# Reading a nanobody interface on a DUF1917 protein

The surface this nanobody covers is a patchwork of loops, strands and helices, where charged side chains lie beside hydrophobic ones. It belongs to a DUF1917 domain-containing protein from the Parcubacteria group. All structures and binding outcomes here are computed, not measured.

Target sequence: MDNDYWTHAQRKKGKYPEHTSHGGKWLVFVGSHNLSRIWNKIKIAVEKGKLGSLAKTSRAEHQSSSNGVICVYTYDWKDRQDVQRIREELRKLGIIRKISYKTDEDTERGIYRANSSEKISKYYE

Starting nanobody: QVQLQESGGGLVQAGGSLRLSCAASAALSNFAGMGWYRQAPGKERAAAAAAYPGGGTYAADSVKGRFTISRDNAKNTVYLQMNSLKPEDTAVYYCAAEGAGPDFKIYWGQGTQVTVSS

The predicted pose of the binder on its target:
């Protein structure tokens, strides 16, 4: 378990709705060469209130690792406008490629164990 | 190193059309995504449109229905067809490409000015 390698960022400006049981996240997969740079952009955007209230990366700084993931949380996937707004802010940061959106419920059920990310992603945009 | 060469910008009257081109020095299959960003005076640079290797496109709400992005893999070129242009579309337009390889590097063109007069 790589819990000792978590890094997180929290909103420092403005208000964002409380996380509901319908929460979710955009997943940004980044190679190790760019992980720190992309993470820093996302961290600043969270802190300035341009995203949601929380982002984290499940990857600590490991020399041998080739890829990491950044989770950018949204409070409720039923608020599609907010989910899309956050995706658009990520595009402003230069995240051009399609990325997956997964709900907290899907993650908790262990659906990520299936090898078909298309099957369990709520959005791929 | 990948180079992006933009062309097709200029001055056009409102209601007119322009076609921007972005020629890449590498095959488009080398990129996880390509697109056009624009920066209007006094505004943040924002994505206008994007195209993906498997097909599919993105267009910002402000340009949806008016701007169409397309790819020509044989010519290593991405196009932005801009129709029904408005003065609000006046901006510097940048081609951008995100490398698919382990670099995750983003390549930018120099930008081309589009000016829409009323």

Each round mutates the parent, the best design so far, which stays in place unless a variant outranks it. CDR1, CDR2 and CDR3 are the nanobody's binding loops, and numbering is sequential along each chain. Residues belong to the binder unless identified as the target's.

## 1. G33A

G33 in CDR1 only grazes target I96. What does adding a methyl group with G33A do?

Prediction: The mutation is neutral, and the parent stays. A33 rests against target I96, while D103 trades its backbone hydrogen bond to target N34 for packing. The gain and loss may cancel.

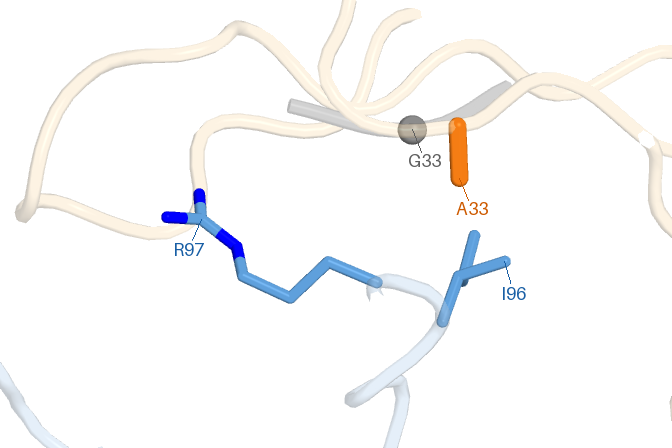
G33A beside target I96 and R97, with the old side chain gray, the new one orange and target residues blue. The close-ups each come from a single predicted structure, whose polar contacts are dashed; only those that persist from model to model count as bonds in the text.

## 2. F104V

F104 in CDR3 lies against target F29, V30 and R97. How does the smaller side chain of F104V fare?

Prediction: The variant ranks far lower. It has no reliable modelled pose, but valine is plausibly too short to reach this largely hydrophobic patch.

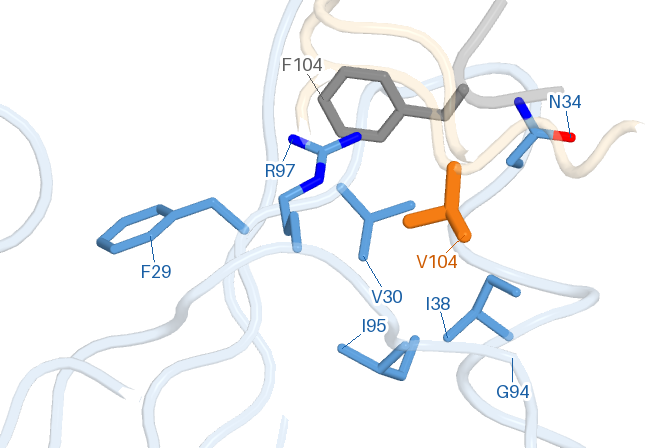
F104V among target F29, V30, I38, I95 and R97.

## 3. G55Y, Y58Q and I106K

In CDR2, G55 has no lasting contact, while Y58 hydrogen-bonds to target E88 and leans on target E88 and R91. I106 in CDR3 brushes target G94. What follows from combining G55Y, Y58Q and I106K?

Prediction: The set is strongly deleterious. No dependable pose emerges, and the cost cannot be assigned to any single mutation.

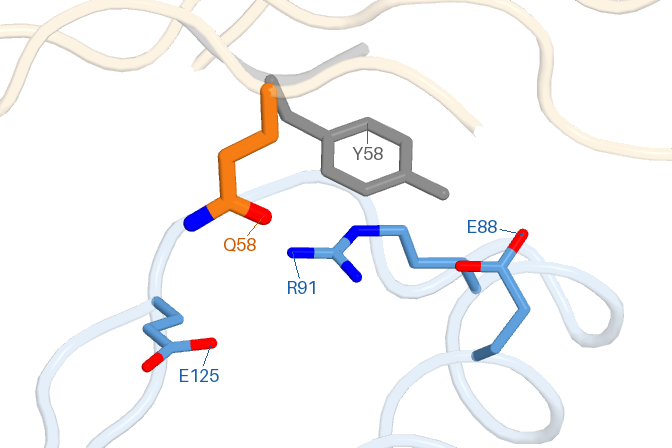
Y58Q laid onto the parent's pose, near target E88, R91 and E125.

## 4. A100I

A100 in CDR3 makes glancing contact with target R97. Does the extra bulk of A100I matter?

Prediction: It is harmless, but is not kept. Isoleucine also just skims target R97, suggesting that the added carbons find little to bury against.

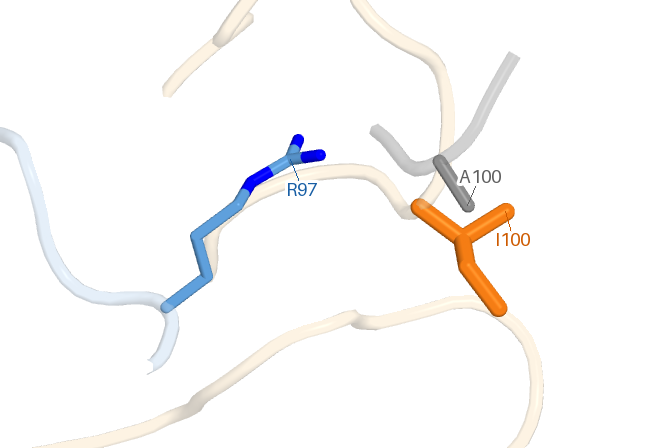
A100I next to target R97.

## 5. D103E

The backbone of D103 in CDR3 hydrogen-bonds to target N34. What happens when D103E lengthens the side chain but keeps its charge?

Prediction: The variant is expected to bind worse. Its placement is uncertain, though the unchanged charge points to length as the problem.

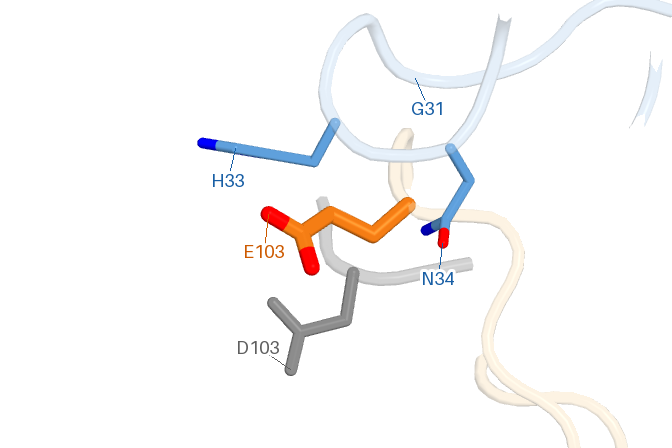
D103E near target G31, H33 and N34.

## 6. G33A, E98Q and I106L

E98 in CDR3 lies against target I96 and R97, hydrogen-bonds to their backbone and forms a salt bridge with that arginine. G33 lightly touches target I96, as I106 does target G94. How do G33A, E98Q and I106L perform together?

Prediction: The combination is beneficial and becomes the parent. Q98 gives up the salt bridge but extends its hydrogen bonding to the backbone of target G94. A33 packs against target I96 and R97, L106 covers target G94 and I96, and the A100 backbone bonds to target R97.

A closer fit around this target loop may outweigh the lost charge pair. G33A alone is neutral, which suggests the other mutations matter, but their shares are unknown.

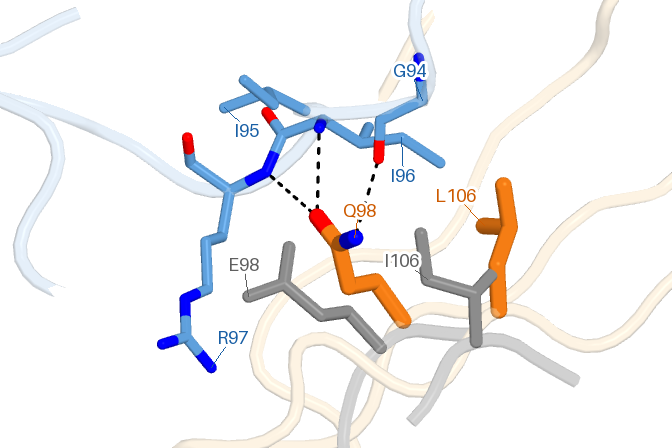
E98Q and I106L along target G94, I95, I96 and R97.

## 7. A32Q

A32 in CDR1 sits against target R97. What is the effect of A32Q, which brings a longer, polar side chain?

Prediction: The mutation is very harmful. The complex cannot be modelled with confidence; perhaps glutamine crowds the arginine that CDR3 also holds.

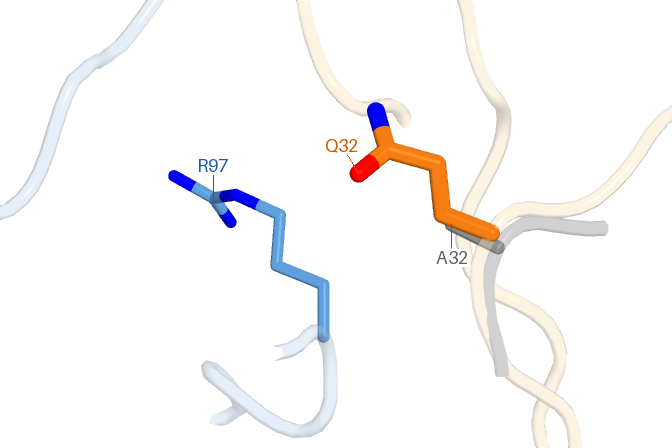
A32Q beside target R97.

## 8. A32V, Y52P and Y58F

A32 touches target R97. In CDR2, Y52 bonds to the backbone of target I96 and lies along target R97 and K98, while Y58 bonds to target E88 and touches target R91. Where do A32V, Y52P and Y58F leave the design?

Prediction: It ranks far below the parent, with no trustworthy pose. Losing both tyrosine hydroxyls, bending CDR2 with proline or crowding position 32 could each contribute.

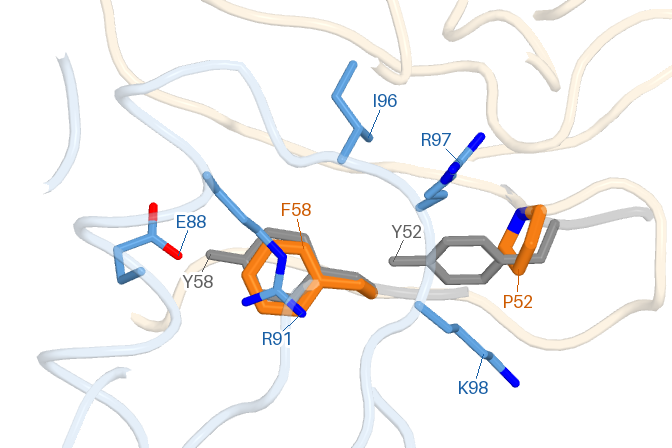
Y58F and Y52P laid onto the parent's pose, with target E88, R91, I96, R97 and K98.

## 9. Q98E, G99S and L106E

In CDR3, Q98 bonds to the backbone of target G94, I96 and R97, the G99 backbone bonds to target R97, and L106 covers target G94 and I96. What comes of the more acidic loop made by Q98E, G99S and L106E?

Prediction: Modelled binding is worse. E98 forms a salt bridge with target R97, and E106 with target R37. However, positions 99 to 101 lose their backbone bonds to target R97, and A32 loses its packing there. The new charge pairs apparently do not repay that loss.

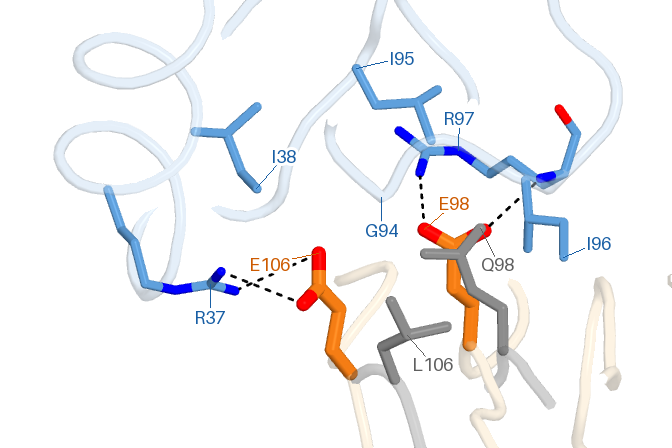
Q98E and L106E with target R37, G94, I96 and R97.

## 10. D103E

In the current parent, D103 only brushes target N34 and R37. How does D103E behave in this setting?

Prediction: It is deleterious here too. E103 hydrogen-bonds to target N34 through both backbone and side chain, so the contacts do not explain the drop.

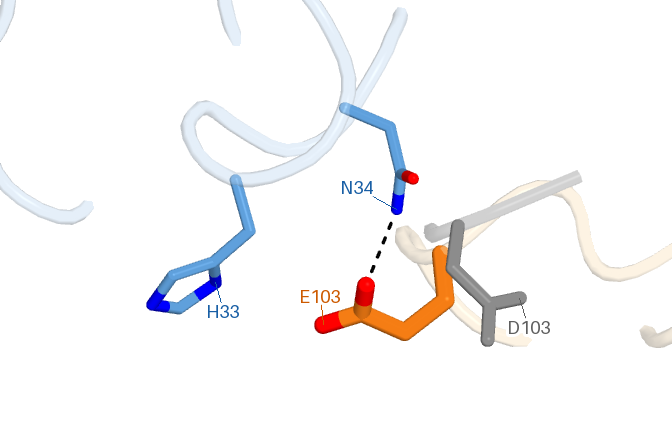
D103E beside target H33 and N34.

## 11. D103Y

Starting from the same light contact with target N34 and R37, what does the aromatic ring of D103Y do?

Prediction: The design ranks much lower, and its pose is unresolved. Together with the glutamate results, this suggests that side chains larger than aspartate suit this position poorly.

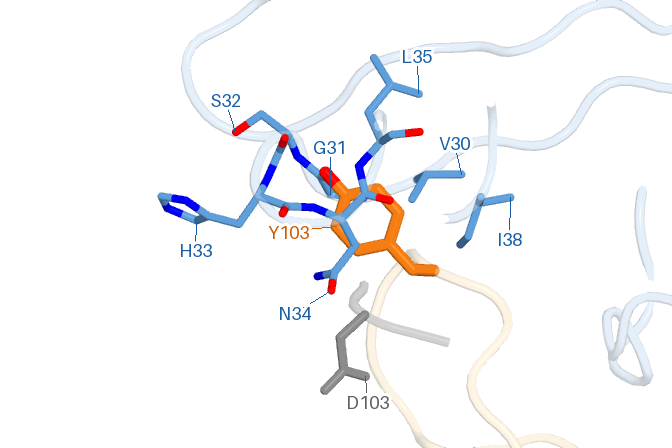
D103Y laid onto the parent's pose, near target V30 through L35 and I38.

## 12. A32P, A100L and D103G

A32 touches target R97, the A100 backbone bonds to that arginine, and D103 skims target N34 and R37. What results from A32P, A100L and D103G?

Prediction: Together they are highly deleterious, leaving no convincing pose. Proline restricts a backbone and glycine loosens it, so altered loop shapes are a possible cause, though no mutation is isolated.

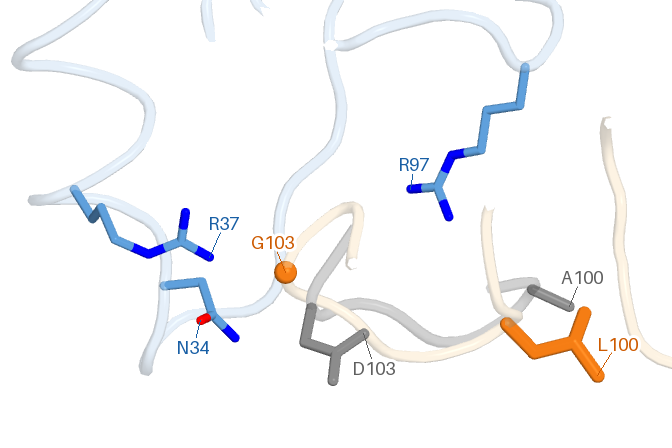
D103G and A100L with target N34, R37 and R97.

## 13. Q98L, P102Y and L106D

Q98 bonds to the backbone of target G94, I96 and R97, and L106 rests on target G94 and I96. Between them, P102 shares a backbone hydrogen bond with target G31. How do Q98L, P102Y and L106D compare with the parent?

Prediction: The trio is harmful. The pose shifts, with D106 forming a salt bridge to target R97 and the Y102 backbone bonding to target N67. L98 keeps its packing but loses the hydrogen bonds, and A33 leaves target I96 and R97. New contacts from A47 and A50 to target I96 seem insufficient to compensate.

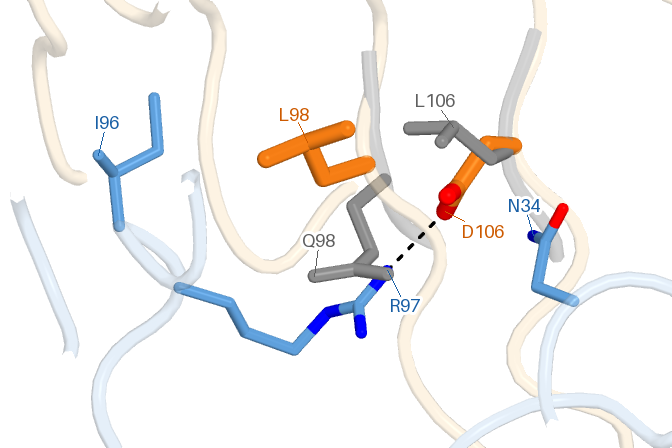
Q98L and L106D near target N34, I96 and R97, with the parent laid onto the new pose.

## 14. F104L

F104 now contacts target V28, F29, V30, I38, I95 and R97. What happens when F104L replaces the ring with a branched chain?

Prediction: The mutation is helpful and is carried forward. L104 touches only target V30, I38 and R97, so broader contact is not the explanation. Leucine may fit more comfortably than phenylalanine while retaining the reach that valine lacks, although valine was tried in an earlier parent.

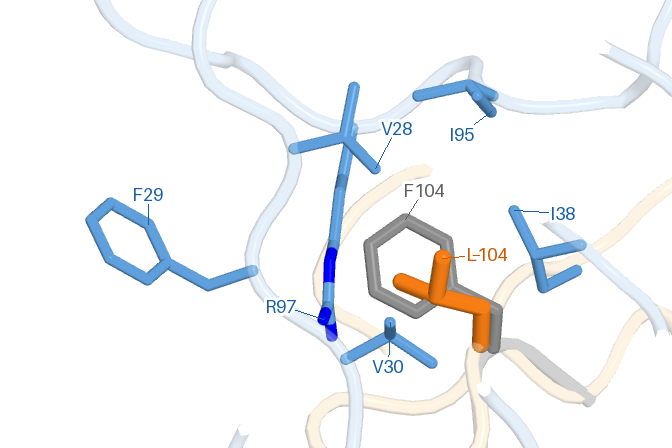
F104L among target V28, F29, V30, I38, I95 and R97.

## 15. P102S, D103G and L104P

The backbones of P102 and D103 bond to target G31 and R37 respectively, and L104 nestles against target V30, I38 and R97. How does CDR3 respond to P102S, D103G and L104P?

Prediction: Computed binding is far worse. The nanobody cannot be placed reliably, possibly because moving the proline and adding glycine reshapes the loop while its hydrophobic anchor is lost.

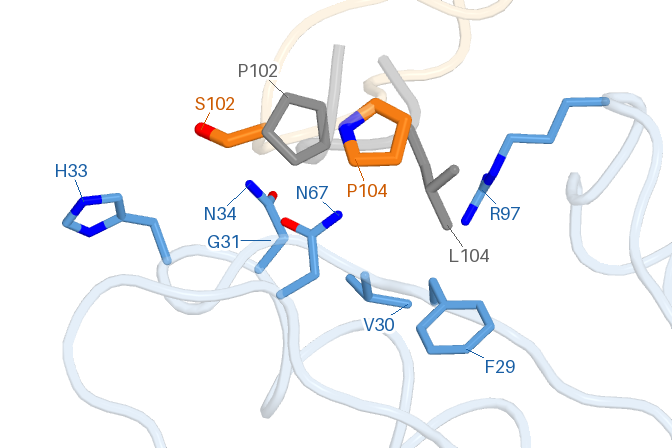
L104P and P102S near target V30, G31, N34 and R97.

## 16. K105D

K105 in CDR3 has no consistent partner on the target. Does reversing its charge with K105D make a difference?

Prediction: The variant ranks higher and becomes the parent. D105 hydrogen-bonds to target N34, and the D103 backbone switches from target R37 to that same asparagine. Framework E44 gains a salt bridge with target K92 but also approaches the like charge of target E89. The short aspartate probably helps secure CDR3 against the target.

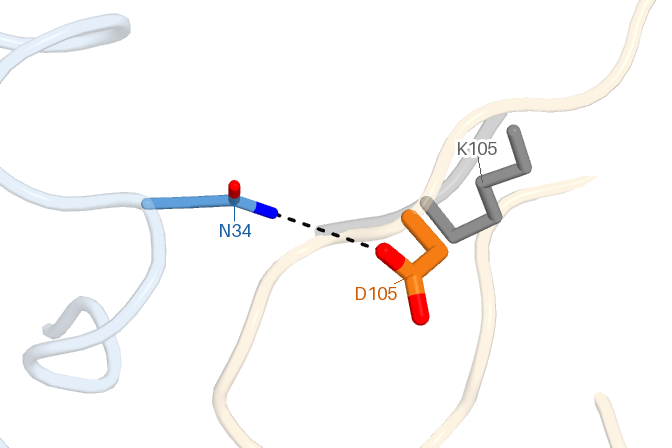
K105D beside target N34.

## 17. D103N

D103 now lies against target H33 and N34, with a backbone bond to the latter. What if D103N removes the charge but keeps the size?

Prediction: The change is neutral, so D103 stays. N103 retains the backbone bond, though not the packing. Size appears to matter more than charge here.

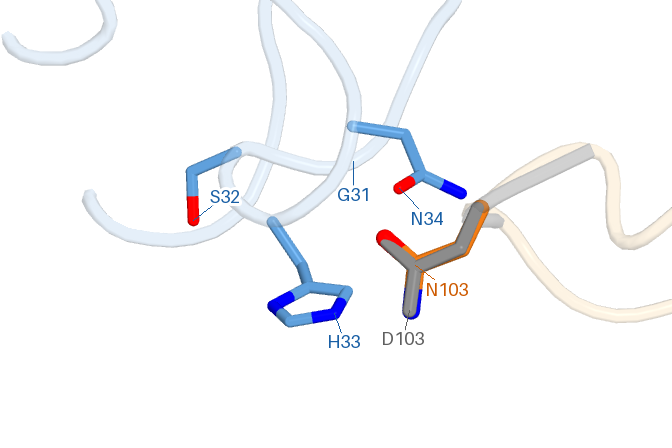
D103N with target G31, S32, H33 and N34.

## 18. Y58P

Y58 in CDR2 leans on target R91. How does the design fare with Y58P?

Prediction: It ranks lower. P58 still touches target R91, and Y52 gains a hydrogen bond to that arginine. Framework A46 loses contact with target K92, while E44 moves away from target E89. These mixed changes offer no clear cause, though proline may strain the local backbone.

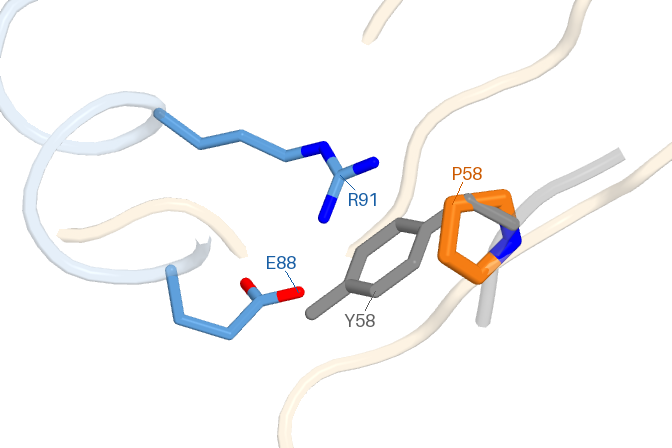
Y58P beside target E88 and R91.

## The resulting design

The best design comes from round 16 and carries G33A, E98Q, F104L, K105D and I106L. It is predicted to bind far better than the start, with a confidently modelled interface.

Final nanobody: QVQLQESGGGLVQAGGSLRLSCAASAALSNFAAMGWYRQAPGKERAAAAAAYPGGGTYAADSVKGRFTISRDNAKNTVYLQMNSLKPEDTAVYYCAAQGAGPDLDLYWGQGTQVTVSS

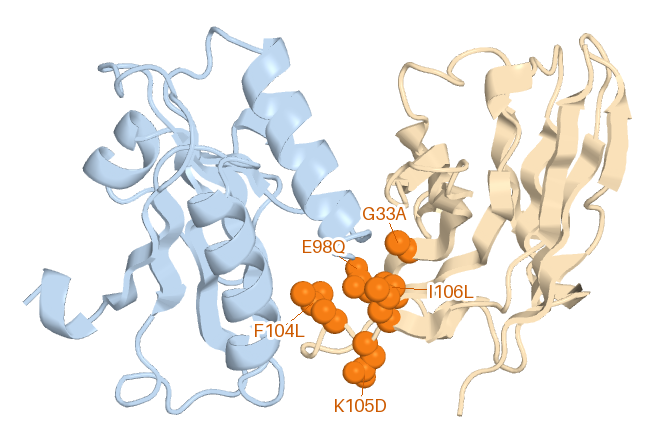
The whole final complex, with the target pale blue, the binder pale orange and side chains that differ from the start as orange spheres.

## What this target wants

The predictions favor a binder that wraps the target loop from G94 to K98, especially target R97. Small A32 and A33 fit against it, Q98 and Y52 hydrogen-bond to its backbone, L106 supplies hydrophobic packing, and the G99 and G101 backbones hold the arginine. Several of these preferences rest on combined mutations.

Nearby, the models favor leucine at binder position 104 against target V30 and I38, aspartate at 105 for target N34, and a compact aspartate or asparagine at 103. The binder's Y37 and Y58 cover target R91.

The predictions disfavor glutamine at binder position 32, larger residues at 103, valine at 104 and proline at 58. Combinations that introduce loop prolines, or gain salt bridges at the expense of the hydrogen bonds and packing around target R97, also rank lower.